Two helices against a groove: glycerol-3-phosphate dehydrogenase and a small designed binder

The surface we are looking at is mostly helical, with a greasy middle and a charged rim. V251, I255 and I259 line the middle, L243, S246 and L248 sit at one end, and D217, E151 and R183 supply charge around the edges. It belongs to the glycerol-3-phosphate dehydrogenase of an Alicyclobacillaceae bacterium, an enzyme that interconverts dihydroxyacetone phosphate and glycerol-3-phosphate.

The target's sequence is: MTIMLDDQLPNRVAVIGAGSWGTAIAHTLAKKNMEVTLWARNESIVNEINQSKCNSKYLPNCLLHPNIHATTSLQETVDGSPYVFLVVPSAAMPQIVASLQSFAYSPMTIVHAIKGFIQPNEDRVSLYLQKKLAVNEQQIAVIGGPSHAEEVVRSMPTTLVVSSPSKNTAHKLQDMLMSNYLRVYTNPDWIGIEIAGALKNIIALSVGMAVGLGFGDNAKAAIMTRGLAEIARLGIAMGASPLTFSGLAGVGDLIATCISEHSRNFRTGRLLGQGMTLKQAVEAQGMVVEGVRATEACLRLASQYHIEMPITEAVAAVLFEGKQPKQVVSLLMDRDKTTEMEEWVLSSENTSWRFV

The binder is a 91-residue minibinder, and its first two helices do the touching.

The starting design is: DEVDEIVREFLYFMLDELKKILEKGDYGKLGILVLIFAEMLNKWEAYGTKFDLKELIKVLAKIKKSKGDKKEIEKLIKELIKLVEKELEKS

This is the structural model for those sequences.
Amino acid sequence: MTIMLDDQLPNRVAVIGAGSWGTAIAHTLAKKNMEVTLWARNESIVNEINQSKCNSKYLPNCLLHPNIHATTSLQETVDGSPYVFLVVPSAAMPQIVASLQSFAYSPMTIVHAIKGFIQPNEDRVSLYLQKKLAVNEQQIAVIGGPSHAEEVVRSMPTTLVVSSPSKNTAHKLQDMLMSNYLRVYTNPDWIGIEIAGALKNIIALSVGMAVGLGFGDNAKAAIMTRGLAEIARLGIAMGASPLTFSGLAGVGDLIATCISEHSRNFRTGRLLGQGMTLKQAVEAQGMVVEGVRATEACLRLASQYHIEMPITEAVAAVLFEGKQPKQVVSLLMDRDKTTEMEEWVLSSENTSWRFV
Amino acid sequence: DEVDEIVREFLYFMLDELKKILEKGDYGKLGILVLIFAEMLNKWEAYGTKFDLKELIKVLAKIKKSKGDKKEIEKLIKELIKLVEKELEKS
């Protein structure tokens, strides 16, 4: 069944961020016959995309759709595009938003796929956008669920969740993104989508630590389910729907993250479990991972909302207090896991569409 | 109903992950997946949804009990995929 609005896709869209996921989103939109302007900070990436239709650094062995035009200019990227997709690391957001402010930028819709909180106050991305840009809630959406960039570009079956408090905004994005290979669900609970995406990396760190200590699949599963339950309790206290955490954007994204073993958060946790300090693990990988900042943000929120978060506290003890992973993981394995899961899975409280 | 839609999302996720494991032959990841899939499906079966999850749970239990027999596990994954597809087609 086709609705008139479903057949009227925009002619142009902007994608800010040419990492693996941003490039995959740009490719998806381009295959739907939209002209896509893709922003990248690095000029060599821009030149490769434009000249060779490749992004070898982030999506090797993939030929990109010719409707993608890359640029290093943020102003060129957003000019004339009613939809802007923000697919950058959370740490890059303040600089990007400051640049957008300098243009007196006023988009029709901003969509983000950012799995993190925004410094310095560690705000949810949708709140940050409302504070910093002249946009309201109806103009903002979030993409949740696993970021399977290679599967998406290769047209392998995968599923996403799009969320906005506005039904029309979410359904329009569903139409823009969906294809024979990409299922797109909508969910009005953007709070739950953002919290699940931002905080899953704390659990990834914790699972990595357990693996580094030599624990098997039963311990990993227990940490994942208990960790998701405590994140869900915090999310519910912040106004999220319990059901969101049981779906693709919650448990699904967590599973995908934790089984890959290529996750930077998982690898950092593994090194910590093997006996490295955080400083040593960062030096070995050449970067600080988002799970470290997520842990800090989560502790602040847990204090504010009075939520007990033992897995997050255990991760924080290792990261910031020098506690040994063996000590904290053992304590986690002694806690009762059943009560937490039952509370958030079975609640009937759900978020409704607040705008048409 | 909203619970039914969340279960449908998860069944599609489950289907996609199982197909990837079968295609790539990466059975090492199966142990953790089976544990979490079983836990989630048991919760929803107890809650009551429009989906009949009992056979899926039984096949997951058989996979969990396998002695690492790769041929038996592959057979059970194919059976599980067919059962998930059947449930998704019912509505």

On helix 1, the binder's I6, F10 and F13 face the greasy middle, while D16 and K20 form salt bridges with the target's R183 and E151. On helix 2, I32, L35 and I36 lie along D217, A221 and M224. Everything here, structures and verdicts on binding alike, comes from computation; nothing was measured at the bench. This starting design is our first baseline, and each trial changes three residues at once.

Trial 1 brings E2V, E9K and K29W. On the target, this is a probable impairment, and a large one. In the baseline, E2 hydrogen-bonds to N350, E9 rests on Y185 and bonds to the backbone of L248, and K29 lies against I259. For the variant, the model gives no placement we can trust, so the new contacts can't be read. Reversing the charge at position 9 may contribute, but the three mutations can't be separated. The baseline stays.

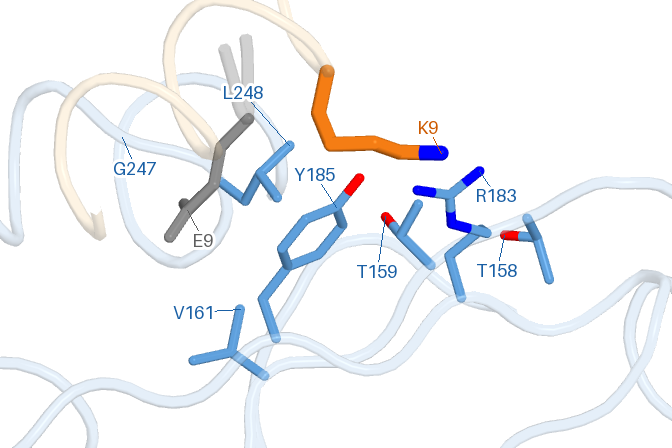
E9K on the binder, old side chain gray and new one orange, near the target's Y185, R183 and L248 in blue. Each close-up shows one of several predicted models, with close polar atoms joined by dashes; the discussion ignores those that don't recur across predictions.

Trial 2 is E23Q, L35I and K43L. Relative to the baseline, predicted binding persists essentially unchanged. I35 keeps L35's contacts with D217, N218 and A221, and position 23 only grazes M156 either way. K43 gives up its salt bridge with E342, but L43 settles against M341 and V345. Perhaps the new greasy contact makes up for the lost charge pair. The baseline stays.

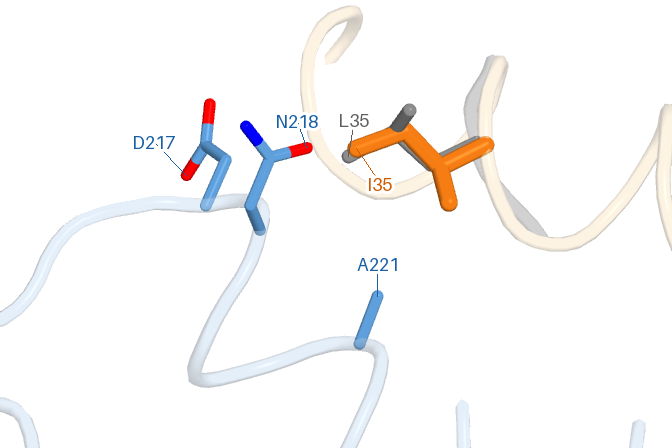
L35I on the binder, beside the target's D217, N218 and A221.

Trial 3 takes K29F, F37M and E39S. Together they may render the binder far less potent than the baseline, by prediction. F29 still covers I259 and adds E261, so that contact alone doesn't look like the trouble. M37 has no steady partner where F37 lightly met I255, and S39 loses E39's contact with T225. Serine is probably too short to reach. Away from the mutations, D16 leaves P157 and L33 leaves I259. The baseline stays.

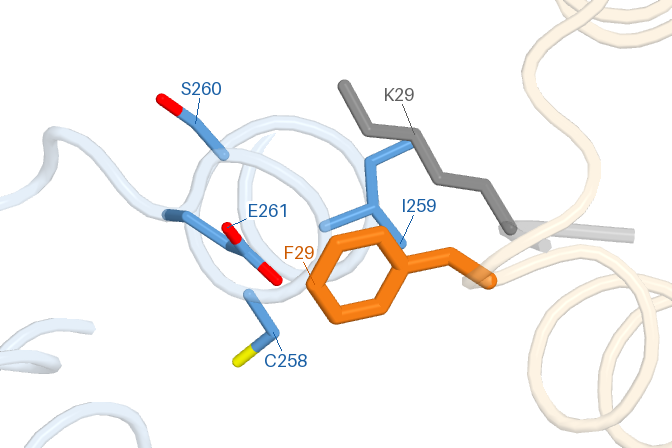
K29F on the binder, near the target's I259 and E261.

Trial 4 is K20R, L35I and E39H. On the target, a probable improvement, and a plain one. R20 keeps the salt bridge with E151 and adds a hydrogen bond to H148. I35 holds the same neighbors as L35, and H39 stays on T225. Arginine's broader charged group, able to make several polar contacts, may be part of the reason, though the trial doesn't isolate it. The gain comes even as K43 loses its salt bridge with E342. All three mutations carry forward into a new baseline.

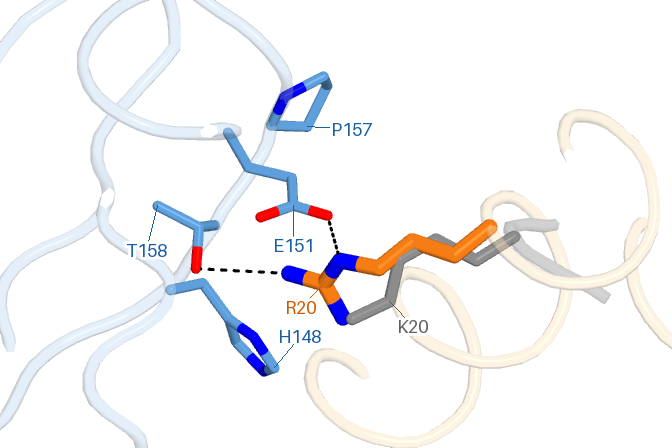
K20R on the binder, near the target's H148, E151 and P157.

Trial 5 adds M40Q, W44Y and Y47M. Relative to the new baseline, predicted binding improves, again plainly. Q40 keeps V251 but lets go of S246. Y44 stays on S246 and now hydrogen-bonds to its backbone, while M47 gives up L346 for a light touch on L243 and S246. The tyrosine's hydroxyl, a polar group at a polar spot, is a plausible contributor. R20 also gains a bond to the backbone of P157. These three join the earlier three, and this is the baseline from here.

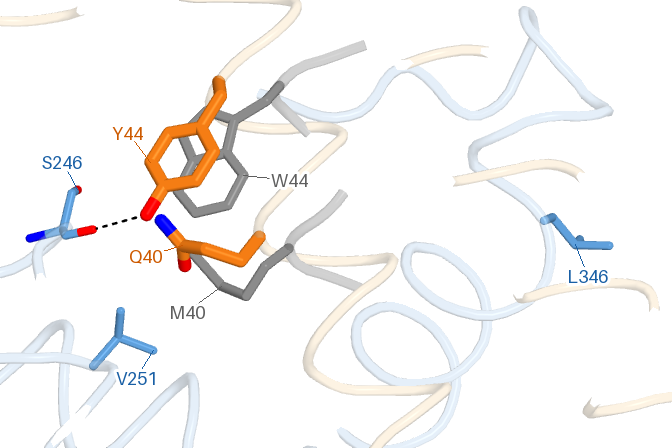
M40Q and W44Y on the binder, near the target's S246, V251 and L346.

Trial 6 tries R20L, F37K and Y44R. The set may render the binder much less potent, according to the model. In the baseline, R20 pairs with E151 and bonds to P157's backbone, F37 sits on I255, and Y44 bonds to S246's backbone. The variant has no reliable predicted placement. Leucine cannot form a salt bridge with E151, and lysine puts a charge beside greasy I255; either could hurt. The baseline stays.

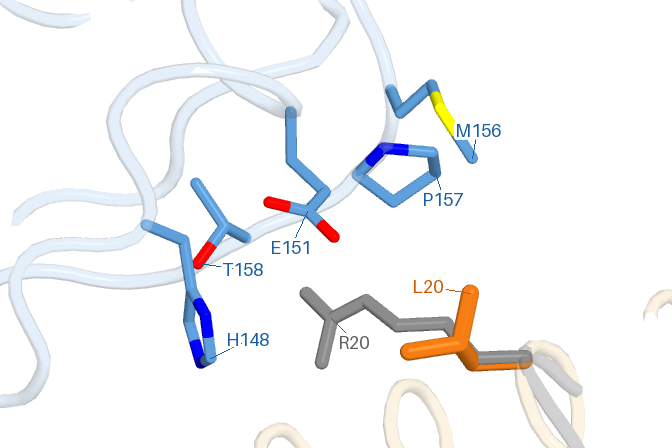
R20L on the binder, laid onto the earlier design's pose, near the target's H148, E151 and P157.

Trial 7 is E9Q, I32V and K43V. On the target, a probable wash. Q9 still lies on Y185 and L248 but drops the bond to L248's backbone. V32, one carbon smaller, keeps D217, K220 and A221 while losing M224 and its own backbone's bond to D217. Position 43 has little to lose. The main packing at positions 9 and 32 survives, which may be why so little changes. The baseline stays.

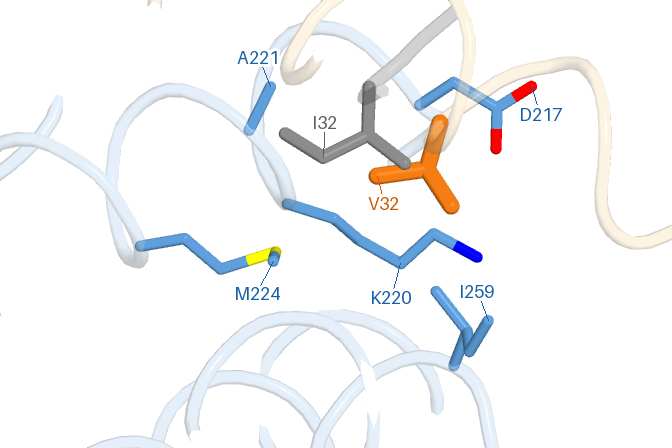
I32V on the binder, near the target's D217, K220, A221 and M224.

Trial 8 combines I6T, E9Q and L30I. Relative to the baseline, predicted binding stays about level. T6 only skims L243, S246 and G247, where I6 sat firmly, and Q9 again keeps its packing without the backbone bond. Position 30 touches nothing steadily before or after. On contacts alone we might expect a loss, and they don't explain why none is predicted. The baseline stays.

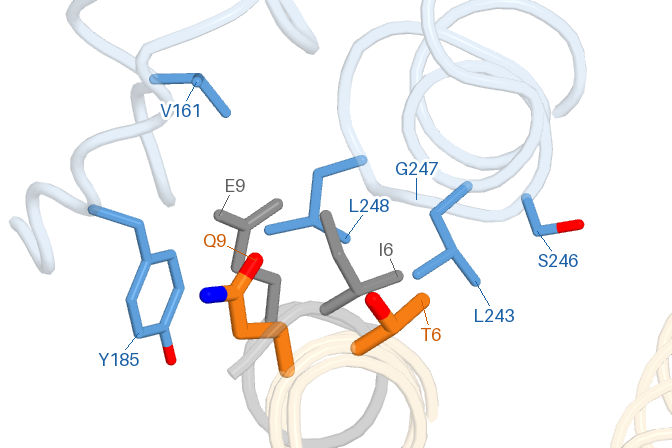
I6T and E9Q on the binder, near the target's L243, S246, Y185 and L248.

Trial 9 is F10I, D16E and L33W. These may render the binder far less potent than the baseline, by prediction. I10 keeps V251 but loses I255. E16 carries the same charge on a longer arm, yet its salt bridge with R183 is gone, replaced by a hydrogen bond to T159. W33 makes only light contact with I255 and I259. The lost charge pair is one possible reason among several. The baseline stays.

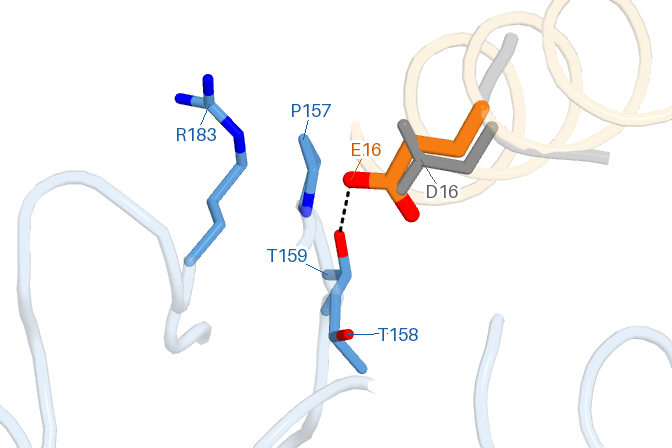
D16E on the binder, near the target's P157, T159 and R183.

Trial 10 repeats E9Q and I32V, now with N42R. On the target, another probable wash. The first two behave as they did in trial 7: the side-chain packing mostly holds, and both hydrogen bonds go. Position 42 has no steady target contact as asparagine or as arginine, so the added charge probably has little to act on. The baseline stays.

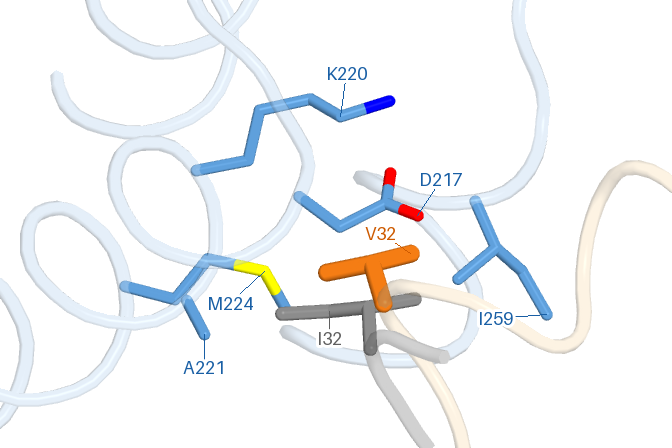
I32V on the binder, this time alongside N42R, near the target's D217, K220, A221 and M224.

Trial 11 is I6F, F13T and I36F. Relative to the baseline, predicted binding deteriorates badly. F6 keeps L243 and G247 and reaches T244, and F36 trades A221 for V251. F13, however, had filled a pocket of P146, L248, G252, I255 and A256, and T13 only brushes part of it. Losing that large aromatic ring is a likely factor, though not an isolated one. The baseline stays.

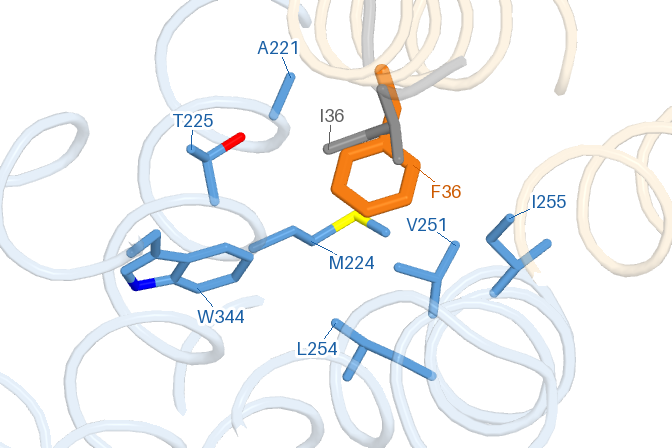
I36F on the binder, near the target's A221, M224, V251 and I255.

Trial 12 brings R8Q, G31E and N42D. The binder may be about as potent as the baseline, by prediction. Q8 stays on Y185 and gains a hydrogen bond to it. E31 lies against D217, and two negative charges side by side should be unfavorable, but any cost is apparently small or offset. D42 still touches nothing steadily. The baseline stays.

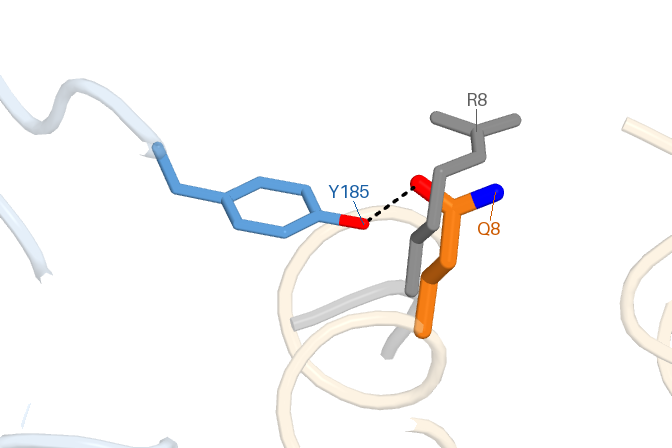
R8Q on the binder, near the target's Y185.

Trial 13 is G31R, F37M and Q40W. On the target, a probable impairment, plain rather than large. W40 adds L228, S246, M341 and W344 to V251, and R31 sits on D217, its opposite charge. More contact, then, yet a poorer prediction. M37 again loses I255, and the missing aromatic ring may matter, but the contacts don't settle it. The baseline stays.

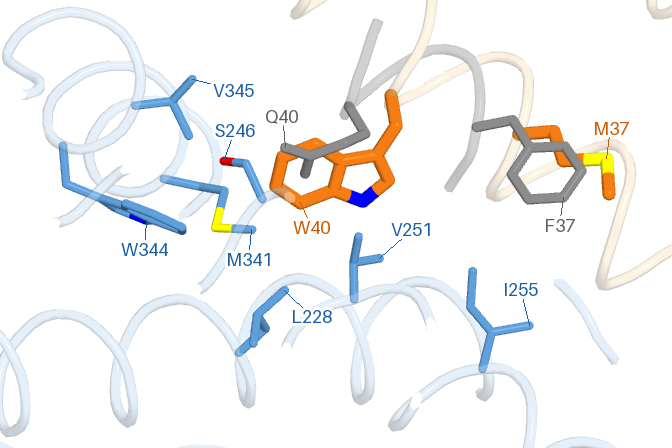
Q40W and F37M on the binder, near the target's V251, I255, M341 and W344.

Trial 14 tries E17R, E23S and K43F. Relative to the baseline, predicted binding persists unchanged. R17 forms a salt bridge with E151, and F43 finds V345, while S23 has no steady contact. Against that, R8 leaves Y185 and E9 loses its bond to L248's backbone. Gains and losses may simply cancel. The baseline stays.

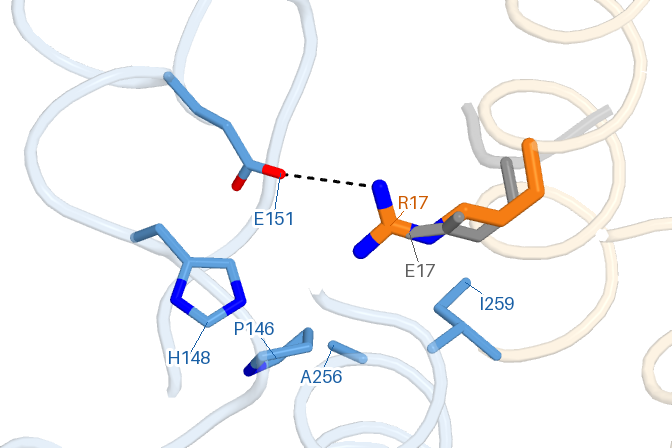
E17R on the binder, near the target's H148, E151 and I259.

Trial 15 is E5D, F13Y and Q40L. This set may render the binder far less potent than the baseline, again by prediction. Y13 keeps P146, L248, G252 and I255 and even bonds to A256's backbone, while L40 stays on V251. Elsewhere, F10 loses V251 and F37 loses I255. The extra hydroxyl may sit poorly in a greasy pocket, but the contacts don't explain so large a drop. The baseline stays.

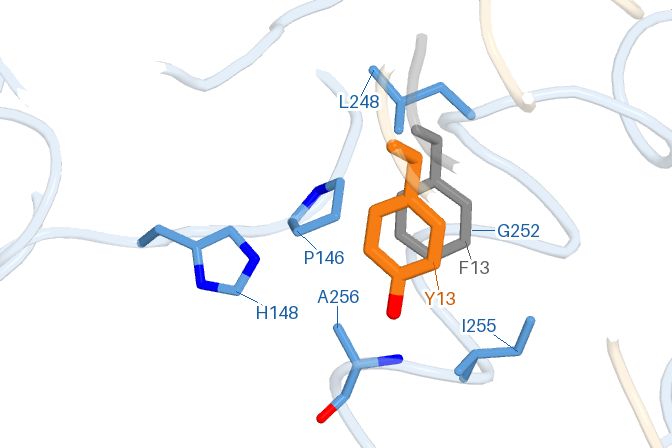
F13Y on the binder, near the target's P146, L248, I255 and A256.

So the overall best is the design from trial 5, carrying K20R, L35I, E39H, M40Q, W44Y and Y47M, and it is predicted to bind far better than the start.

The final sequence is: DEVDEIVREFLYFMLDELKRILEKGDYGKLGILVIIFAHQLNKYEAMGTKFDLKELIKVLAKIKKSKGDKKEIEKLIKELIKLVEKELEKS

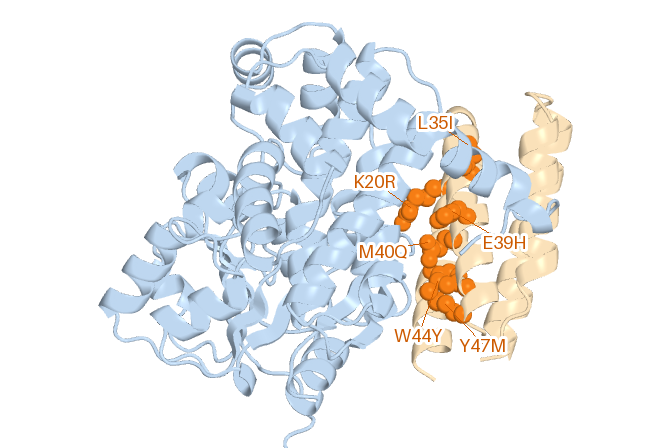
The whole final complex, target pale blue and binder pale orange, with the side chains that differ from the start as orange spheres.

What do the predictions favor against this target? In the greasy middle, they favor keeping phenylalanine at 13 and 37: every set that replaced either one fell, though always with other mutations alongside. Around the rim, they favor arginine at 20, facing E151, and aspartate at 16, facing R183. Tyrosine at 44, by S246, belongs to the best set, and the set with arginine there did badly. Position 40 does best as glutamine so far; sets with tryptophan or leucine there fell, despite keeping V251.

Other places are forgiving. Glutamine at 9 and valine at 32 were tolerated, as were several residues at 43 and changes at 42, which makes no steady contact. Lysine at 9 appeared only in a set that failed. The things to avoid, then, are shrinking or adding polarity at 13, putting charge at 37, and dropping the positive charge at 20. And don't count contacts as proof: trial 13 gained several and still looked worse.